# Antibody variants against an HTH cro/C1-type domain-containing protein

Target sequence: MARSRNRTYSRYTQHALNLLGSLLRASRIERKVSTQALAERAGISRDLLYRIEKGDPRCEIGVVFELAAILGVSLFEPDVGALQKHGREIEDRLTLLPKTVHAPRDEVKDDF

Starting Fv, numbered sequentially along each chain: VH: EVKLVESGGGLVQPGGSLKLSCAASGITISDYAMSWVRQTPEKRLEWVAYISSRDGFDYYPDTVKGRFTISRDNAKNSLYLQMSSLRSEDTAMYYCAREGKYGKDTVGMDVWGAGTTVTVSS VL: DIQMTQSPSSLSASLGGKVTITCKASQDIVEDLAWYQHKPGKGPRLLIQYASKLLPDIPSRFTGSGSGRDYSFSISNLEPEDIAIYYCLQYDDLFTFGGGTQLEIK

The predicted pose of the binder on its target:
Amino acid sequence: MARSRNRTYSRYTQHALNLLGSLLRASRIERKVSTQALAERAGISRDLLYRIEKGDPRCEIGVVFELAAILGVSLFEPDVGALQKHGREIEDRLTLLPKTVHAPRDEVKDDF
Amino acid sequence: EVKLVESGGGLVQPGGSLKLSCAASGITISDYAMSWVRQTPEKRLEWVAYISSRDGFDYYPDTVKGRFTISRDNAKNSLYLQMSSLRSEDTAMYYCAREGKYGKDTVGMDVWGAGTTVTVSS
Amino acid sequence: DIQMTQSPSSLSASLGGKVTITCKASQDIVEDLAWYQHKPGKGPRLLIQYASKLLPDIPSRFTGSGSGRDYSFSISNLEPEDIAIYYCLQYDDLFTFGGGTQLEIK
Repeated sequence: MARSRNRTYSRYTQHALNLLGSLLRASRIERKVSTQALAERAGISRDLLYRIEKGDPRCEIGVVFELAAILGVSLFEPDVGALQKHGREIEDRLTLLPKTVHAPRDEVKDDF
Repeated sequence: EVKLVESGGGLVQPGGSLKLSCAASGITISDYAMSWVRQTPEKRLEWVAYISSRDGFDYYPDTVKGRFTISRDNAKNSLYLQMSSLRSEDTAMYYCAREGKYGKDTVGMDVWGAGTTVTVSS
Repeated sequence: DIQMTQSPSSLSASLGGKVTITCKASQDIVEDLAWYQHKPGKGPRLLIQYASKLLPDIPSRFTGSGSGRDYSFSISNLEPEDIAIYYCLQYDDLFTFGGGTQLEIK
């Protein structure tokens, strides 16, 4: 039996995916790039591009980021240098966090 | 030679159900995005269902969403349209079509069948 | 949803003449537009994609042009076999057909 893909996502998640898909579509149109041209450049099918622009949660994150890079849509930072700088800041924060937890139980927040 | 042949059309009462078939030869249909398109008696063409290549993700216009389901059977190399809660405005000639390729380029729907007629009347 | 407005709904022209059909999209479709010919008893035939690119084996007397929201399709040197209904199709966001144009030849 194939692996299940019927995962349920929160309303927030679906709205965020819809927003991201719409942003990529708007950016593609603003840059005057046809669906066929963008799919060719990204090495994907046009039907995968349709899915991404519609906010389908099952699309590979790597493809989504590659489309954003091709279209000049900043996800986090505008260029590699800025991404690297932000990454170093996060690594610095990680070195300041406790390596062990002294209390055995924390309050768990499982909604997003 | 690529060929698509629709079948399963007929006369049905409002509220009824009908399943259309599209047998493909000369291609492996799972390699292509596929659609159902209908021509109304007023000669309007309306897209009614789309299924992506391989993964089988499907899309519908609001006019048929919740009533129509597109599917394919790779073993039979066939595309299907399950129609339910049929209405008189669903009366049309129904075509299956594939999203084509021309060299490396993806093209619009380039291969179509000759259609099958669905009539919904009381 | 992208709407397509096709004009005119019908045309009548003489053999050897020229006709022009237009389609207007409700938003920029970036040349993701095709033109189809449809004759009774057959499925539609794809003539043009990318607004202006003829498919192989389509005569050069068929032409397409346009950009943005505004697109045109012309047939020159009309022949009897050109009697058909012609449709534009946008494929920038799934699919929307224009209302169609019935061509008759006198």

All structures and binding outcomes here were computed, and none were measured.

## Heavy E99W + light Y50H + light D92A

These swaps were expected to weaken binding severely. In the parent, heavy E99 formed a salt bridge with target R46, light Y50 hydrogen-bonded to target Q36, and light D92 paired with target R25 and R28. The variant could not be placed reliably. Removing two acids facing arginines was a plausible cause, though no swap could be singled out.

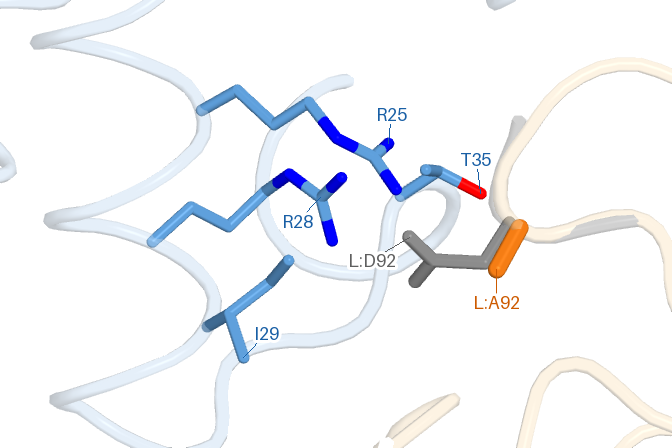
Light D92A near target R25, R28, I29 and T35, with the old side chain gray, the new one orange and target residues blue. These views use one predicted model apiece and draw its polar contacts as dashes; some don't hold up in repeat predictions, and the text doesn't count them.

## Heavy E99W

Judged against the parent, heavy E99W alone gave diminished predicted binding. Tryptophan lay against target R46 but could not offer a complementary charge, and heavy S53 lost a hydrogen bond to target D47. New contacts from heavy V107 apparently did not compensate.

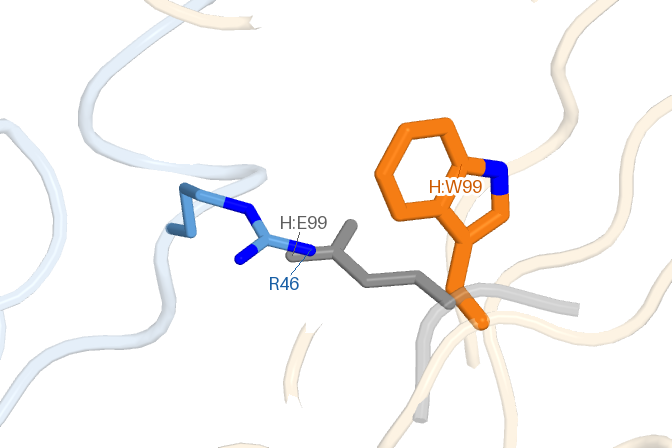
Heavy E99W beside target R46.

## Heavy F57I + light D28E

When these swaps entered the parent, predicted binding held about steady. Heavy I57 still touched target R51 but no longer R58, while light E28 kept the salt bridge to target K32 and reached I29. The heavy E99 bridge also disappeared, suggesting that its loss alone might not explain the tryptophan result.

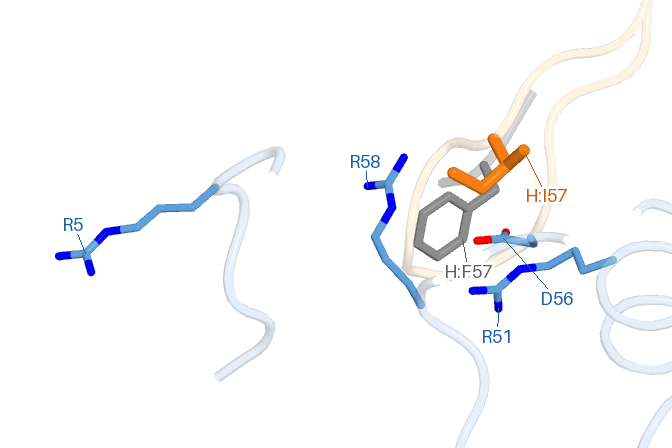
Heavy F57I with target R5, R51, D56 and R58.

## Heavy F57L + heavy T106S

Binding was modelled for this pair, which neither helped nor hurt appreciably. Leucine rested against target D56 and R58 instead of R51 and R58, so heavy 57 did not seem to need a ring. Serine gave up threonine's contacts with target Q36 and R46 at no evident net cost.

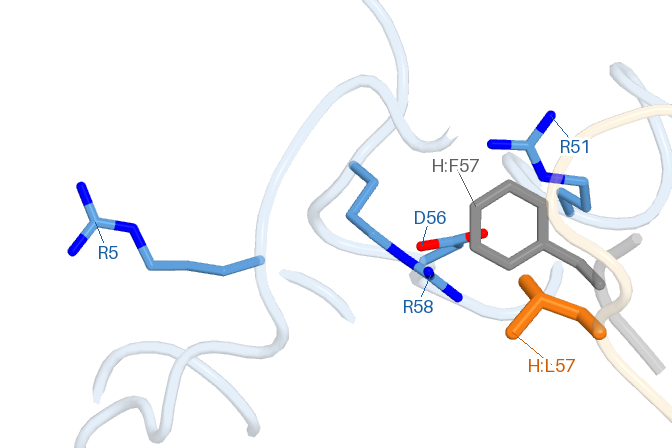
Heavy F57L with target R5, R51, D56 and R58.

## Heavy D55Y + heavy F57Y + light L94W

The bottom line here was far poorer predicted binding, with no dependable pose. Heavy D55 had paired with target R51, heavy F57 had touched R51 and R58, and light L94 had leaned on target K54. Lost charge, added bulk or both could have been responsible.

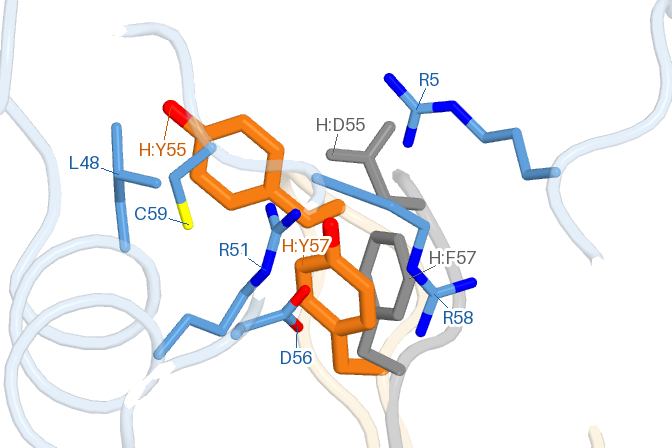
Heavy D55Y + heavy F57Y laid onto the parent's pose, near target R5, L48, R51, D56, R58 and C59.

## Light D92Y

In the light D92Y variant, the modelled interaction was weakened. Aspartate had bridged target R25 and R28, whereas tyrosine only grazed the area. The binder shifted, and its salt bridges to target R51 and K32 broke too. This arginine pair appeared to prefer an acid to a large neutral ring.

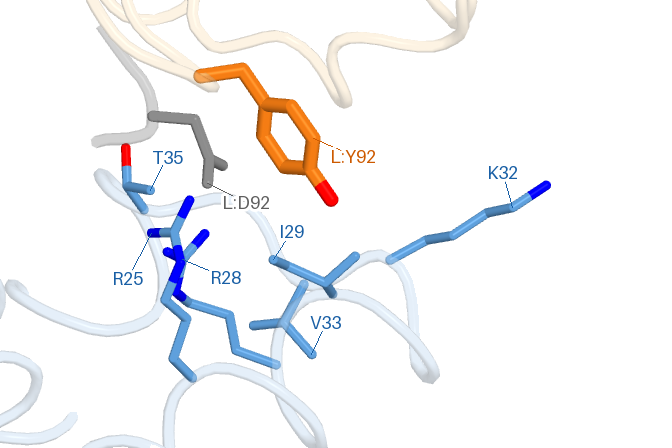
Light D92Y among target R25, R28, I29, K32, V33 and T35.

## Heavy S52V + light V30H + light D32S

This combination was expected to weaken binding drastically, and no reliable complex emerged. Heavy S52 had sat against target D47, light V30 had nestled among target I29, K32, V33 and S34, and light D32 had hydrogen-bonded to target T35. Histidine may have crowded valine's site, or serine fallen short of T35.

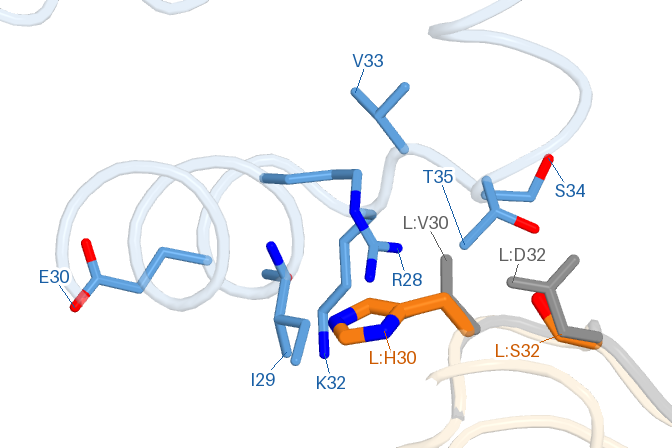
Light V30H + light D32S laid onto the parent's pose, near target R28, I29, E30 and K32 through T35.

## Heavy Y59D + heavy V107D + light D93Q

Compared with the parent, these swaps left predicted binding essentially unchanged. Light Q93 lost aspartate's salt bridge to target K54, but heavy D59 formed one where tyrosine had merely packed, and hydrogen-bonded to target Y50. Heavy 107 stayed peripheral. Supplying K54's acid from the other chain may have balanced things.

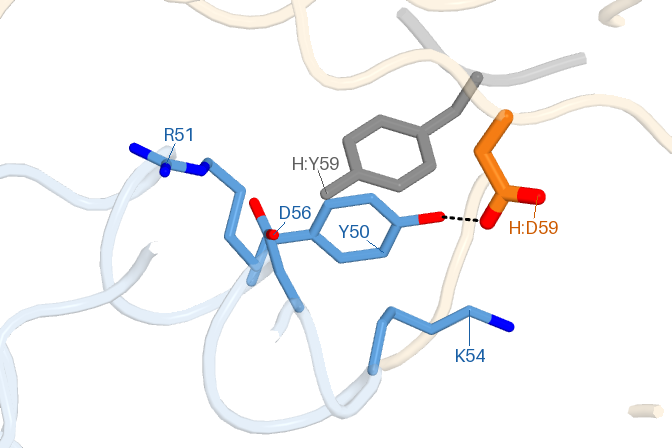
Heavy Y59D with target Y50, R51, K54 and D56.

## Heavy S52T + heavy Y59N + light D93F

When these swaps were introduced, predicted binding declined sharply and the pose became uncertain. Light D93's bridge to target K54 was again removed, this time with neutral asparagine at heavy 59 and no replacement acid. That fit the idea that K54 needs a charged partner, although threonine's extra methyl near target D47 could also have mattered.

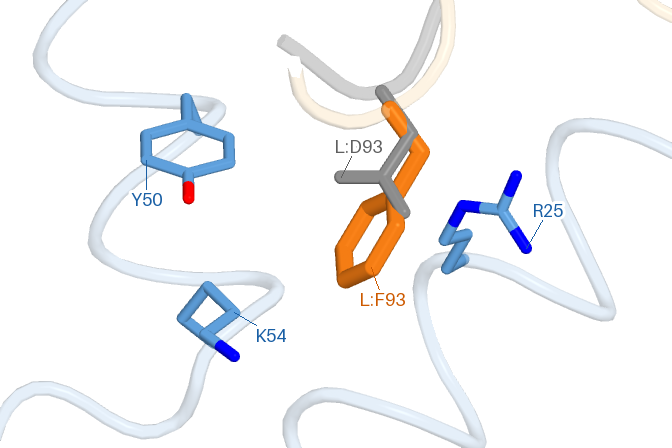
Light D93F near target R25, Y50 and K54.

## Light D92E

Binding was computed for light D92E, which helped, making this the new parent. Glutamate kept the bridges to target R25 and R28 and added packing on I29, while light D93 gained a bridge to R25. The longer acid's reach probably outweighed a lost backbone hydrogen bond to R25 and its closeness to negatively charged target E53.

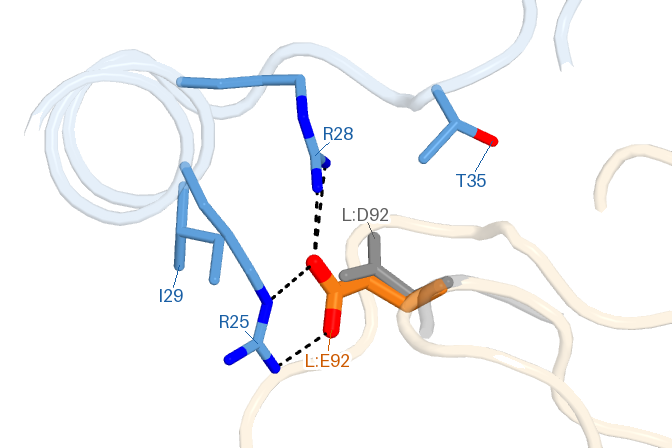
Light D92E with target R25, R28, I29 and T35.

## Heavy Y50F + light V30S + light E92D

The verdict on this set was much poorer predicted binding, without a trustworthy pose. It removed the hydroxyl from heavy Y50, next to target D47 and Y50, made light 30 small and polar beside target I29 and V33, and shortened the acid at light 92. Aspartate there had supported a pose originally, so the other swaps likely contributed.

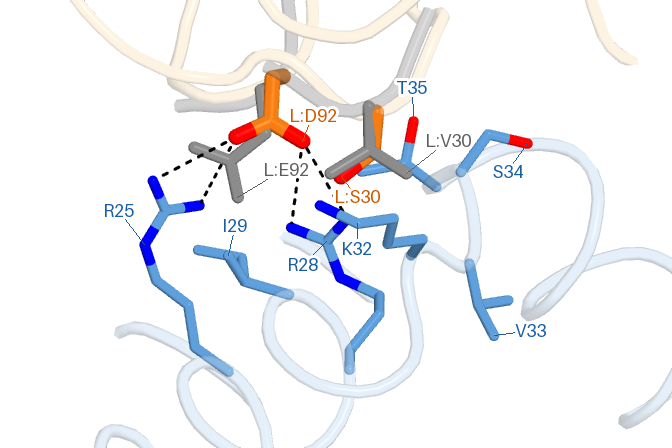
Light E92D + light V30S near target R25, R28, I29 and K32 through T35.

## Heavy R54E + heavy Y102G + heavy T106D

In this variant the predicted interaction was strengthened, and all three swaps were carried forward. Heavy D106 made a salt bridge to target R46, replacing threonine's packing there and its backbone hydrogen bond to Q36. Heavy 54 and 102 had lacked steady contacts; now E54 touched target R51 and G102 brushed target S45. More negative charge plausibly suited this arginine-rich face, but no swap was isolated.

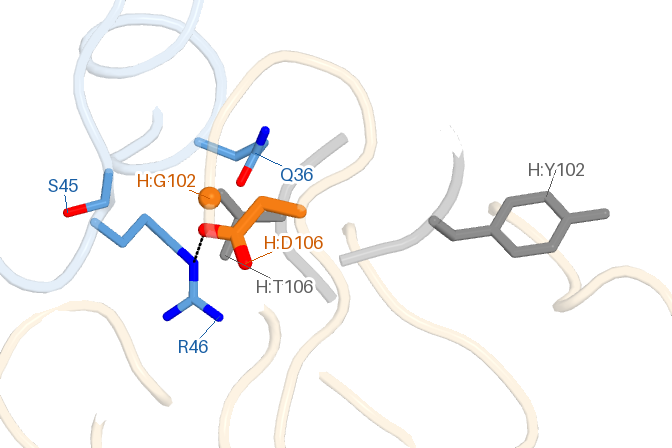
Heavy T106D + heavy Y102G with target Q36, S45 and R46.

## Heavy Y50N + heavy S53Y + heavy D58W

These swaps were expected to weaken binding. Heavy Y50 and S53 had both hydrogen-bonded to target D47, but N50 scarcely reached it and Y53 only packed against it. Heavy 58 made no steady contact either way. Depriving D47 of those donors was a likely cost, as was losing the heavy D106 bridge to target R46.

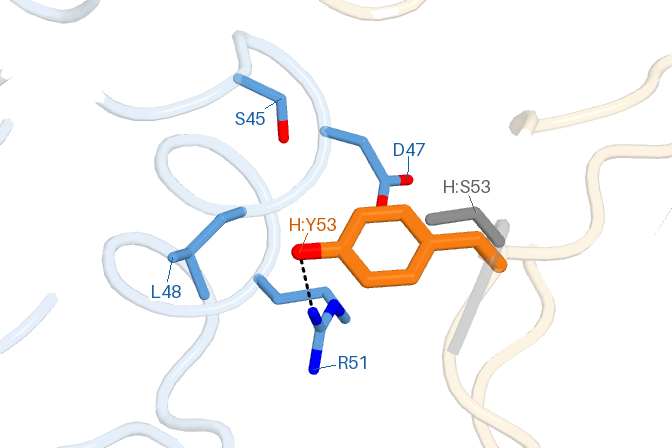
Heavy S53Y near target S45, D47, L48 and R51.

## Heavy K104G + light Y91Q + light D93Y

Judged against the parent, this trio gave greatly diminished predicted binding and no settled pose. Heavy K104 had touched target E40, light Y91 had contacted target R46 and Y50, and light D93 had bridged target R25 and K54. An aromatic at light 93 again accompanied a steep drop, though never as the only swap.

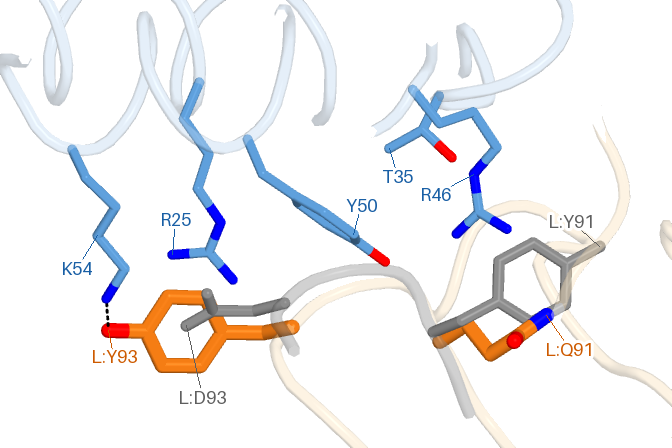
Light Y91Q + light D93Y near target R25, T35, R46, Y50 and K54.

## Light V30Y + light E92D

When this pair went into the parent, predicted binding fell steeply, leaving no credible pose. Besides undoing the glutamate's extra reach, it put a large ring where valine had fitted against target I29 and K32 through S34. Crowding seemed a reasonable inference.

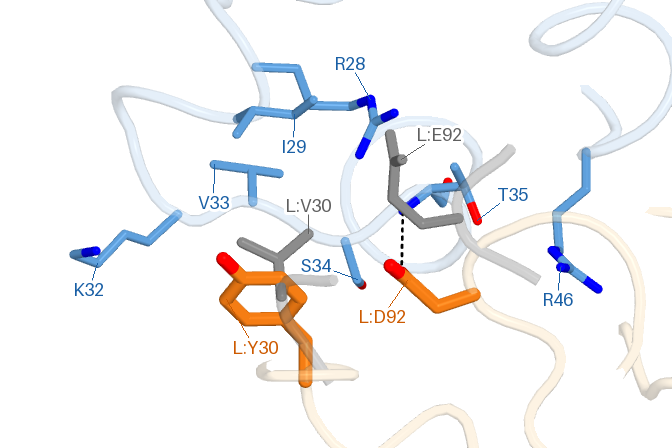
Light E92D + light V30Y near target R28, I29, K32 through T35, and R46.

## Heavy G56D + light L94M

Binding was modelled for these swaps, which helped, and both were kept. Flexible methionine retained leucine's packing on target K54 and also reached target Y50. Heavy G56 had skimmed target R5 and R58, and its replacement made no steady contact, but neighboring heavy D55 formed a salt bridge with target R51. Either swap could have supplied the gain.

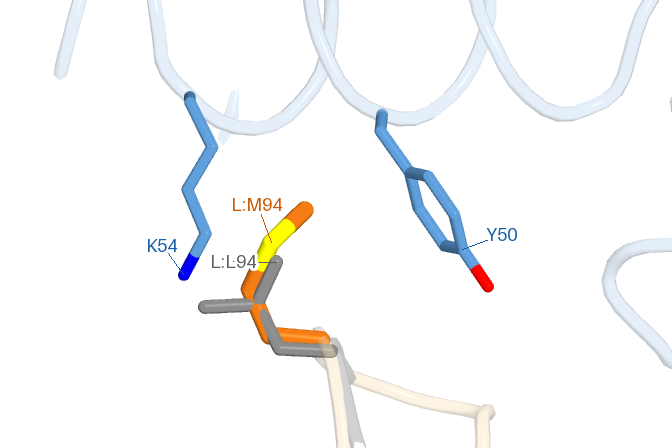
Light L94M with target Y50 and K54.

## The final design and the target's preferences

The best design carried heavy R54E + G56D + Y102G + T106D and light D92E + L94M. It had a confidently modelled interface and far better predicted binding than the start.

Final sequence: VH: EVKLVESGGGLVQPGGSLKLSCAASGITISDYAMSWVRQTPEKRLEWVAYISSEDDFDYYPDTVKGRFTISRDNAKNSLYLQMSSLRSEDTAMYYCAREGKGGKDDVGMDVWGAGTTVTVSS VL: DIQMTQSPSSLSASLGGKVTITCKASQDIVEDLAWYQHKPGKGPRLLIQYASKLLPDIPSRFTGSGSGRDYSFSISNLEPEDIAIYYCLQYEDMFTFGGGTQLEIK

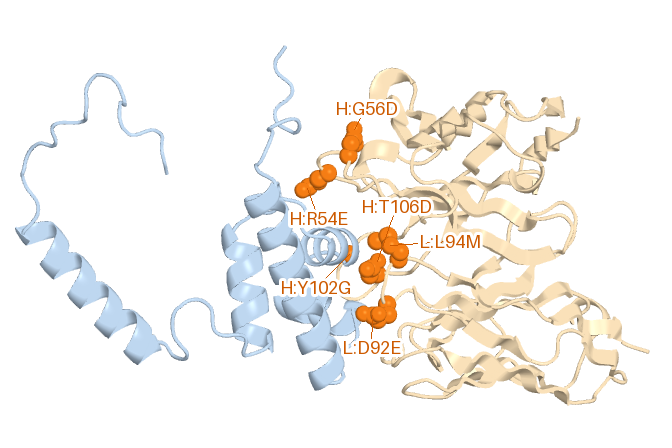
The final complex, with the target pale blue, the binder pale orange and side chains that differ from the start as orange spheres.

The predictions favor acids facing this target's basic residues: light E92 for R25 and R28, light D93 for R25 and K54, heavy E99 and D106 for R46, and heavy D55 for R51. The clearest evidence came at light 92, where glutamate beat aspartate and tyrosine trailed both.

They also favor hydroxyl donors at heavy 50 and 53 for target D47, a compact hydrophobe at light 30, and flexible packing at light 94. Light D32 at target T35 and light Y91 at target R46 and Y50 look worth keeping, while heavy 57 tolerated aliphatic residues. These preferences are less certain because they came from combined swaps.

The main thing to avoid is replacing a charge-paired acid with an aromatic, since every variant that did so was predicted to bind worse.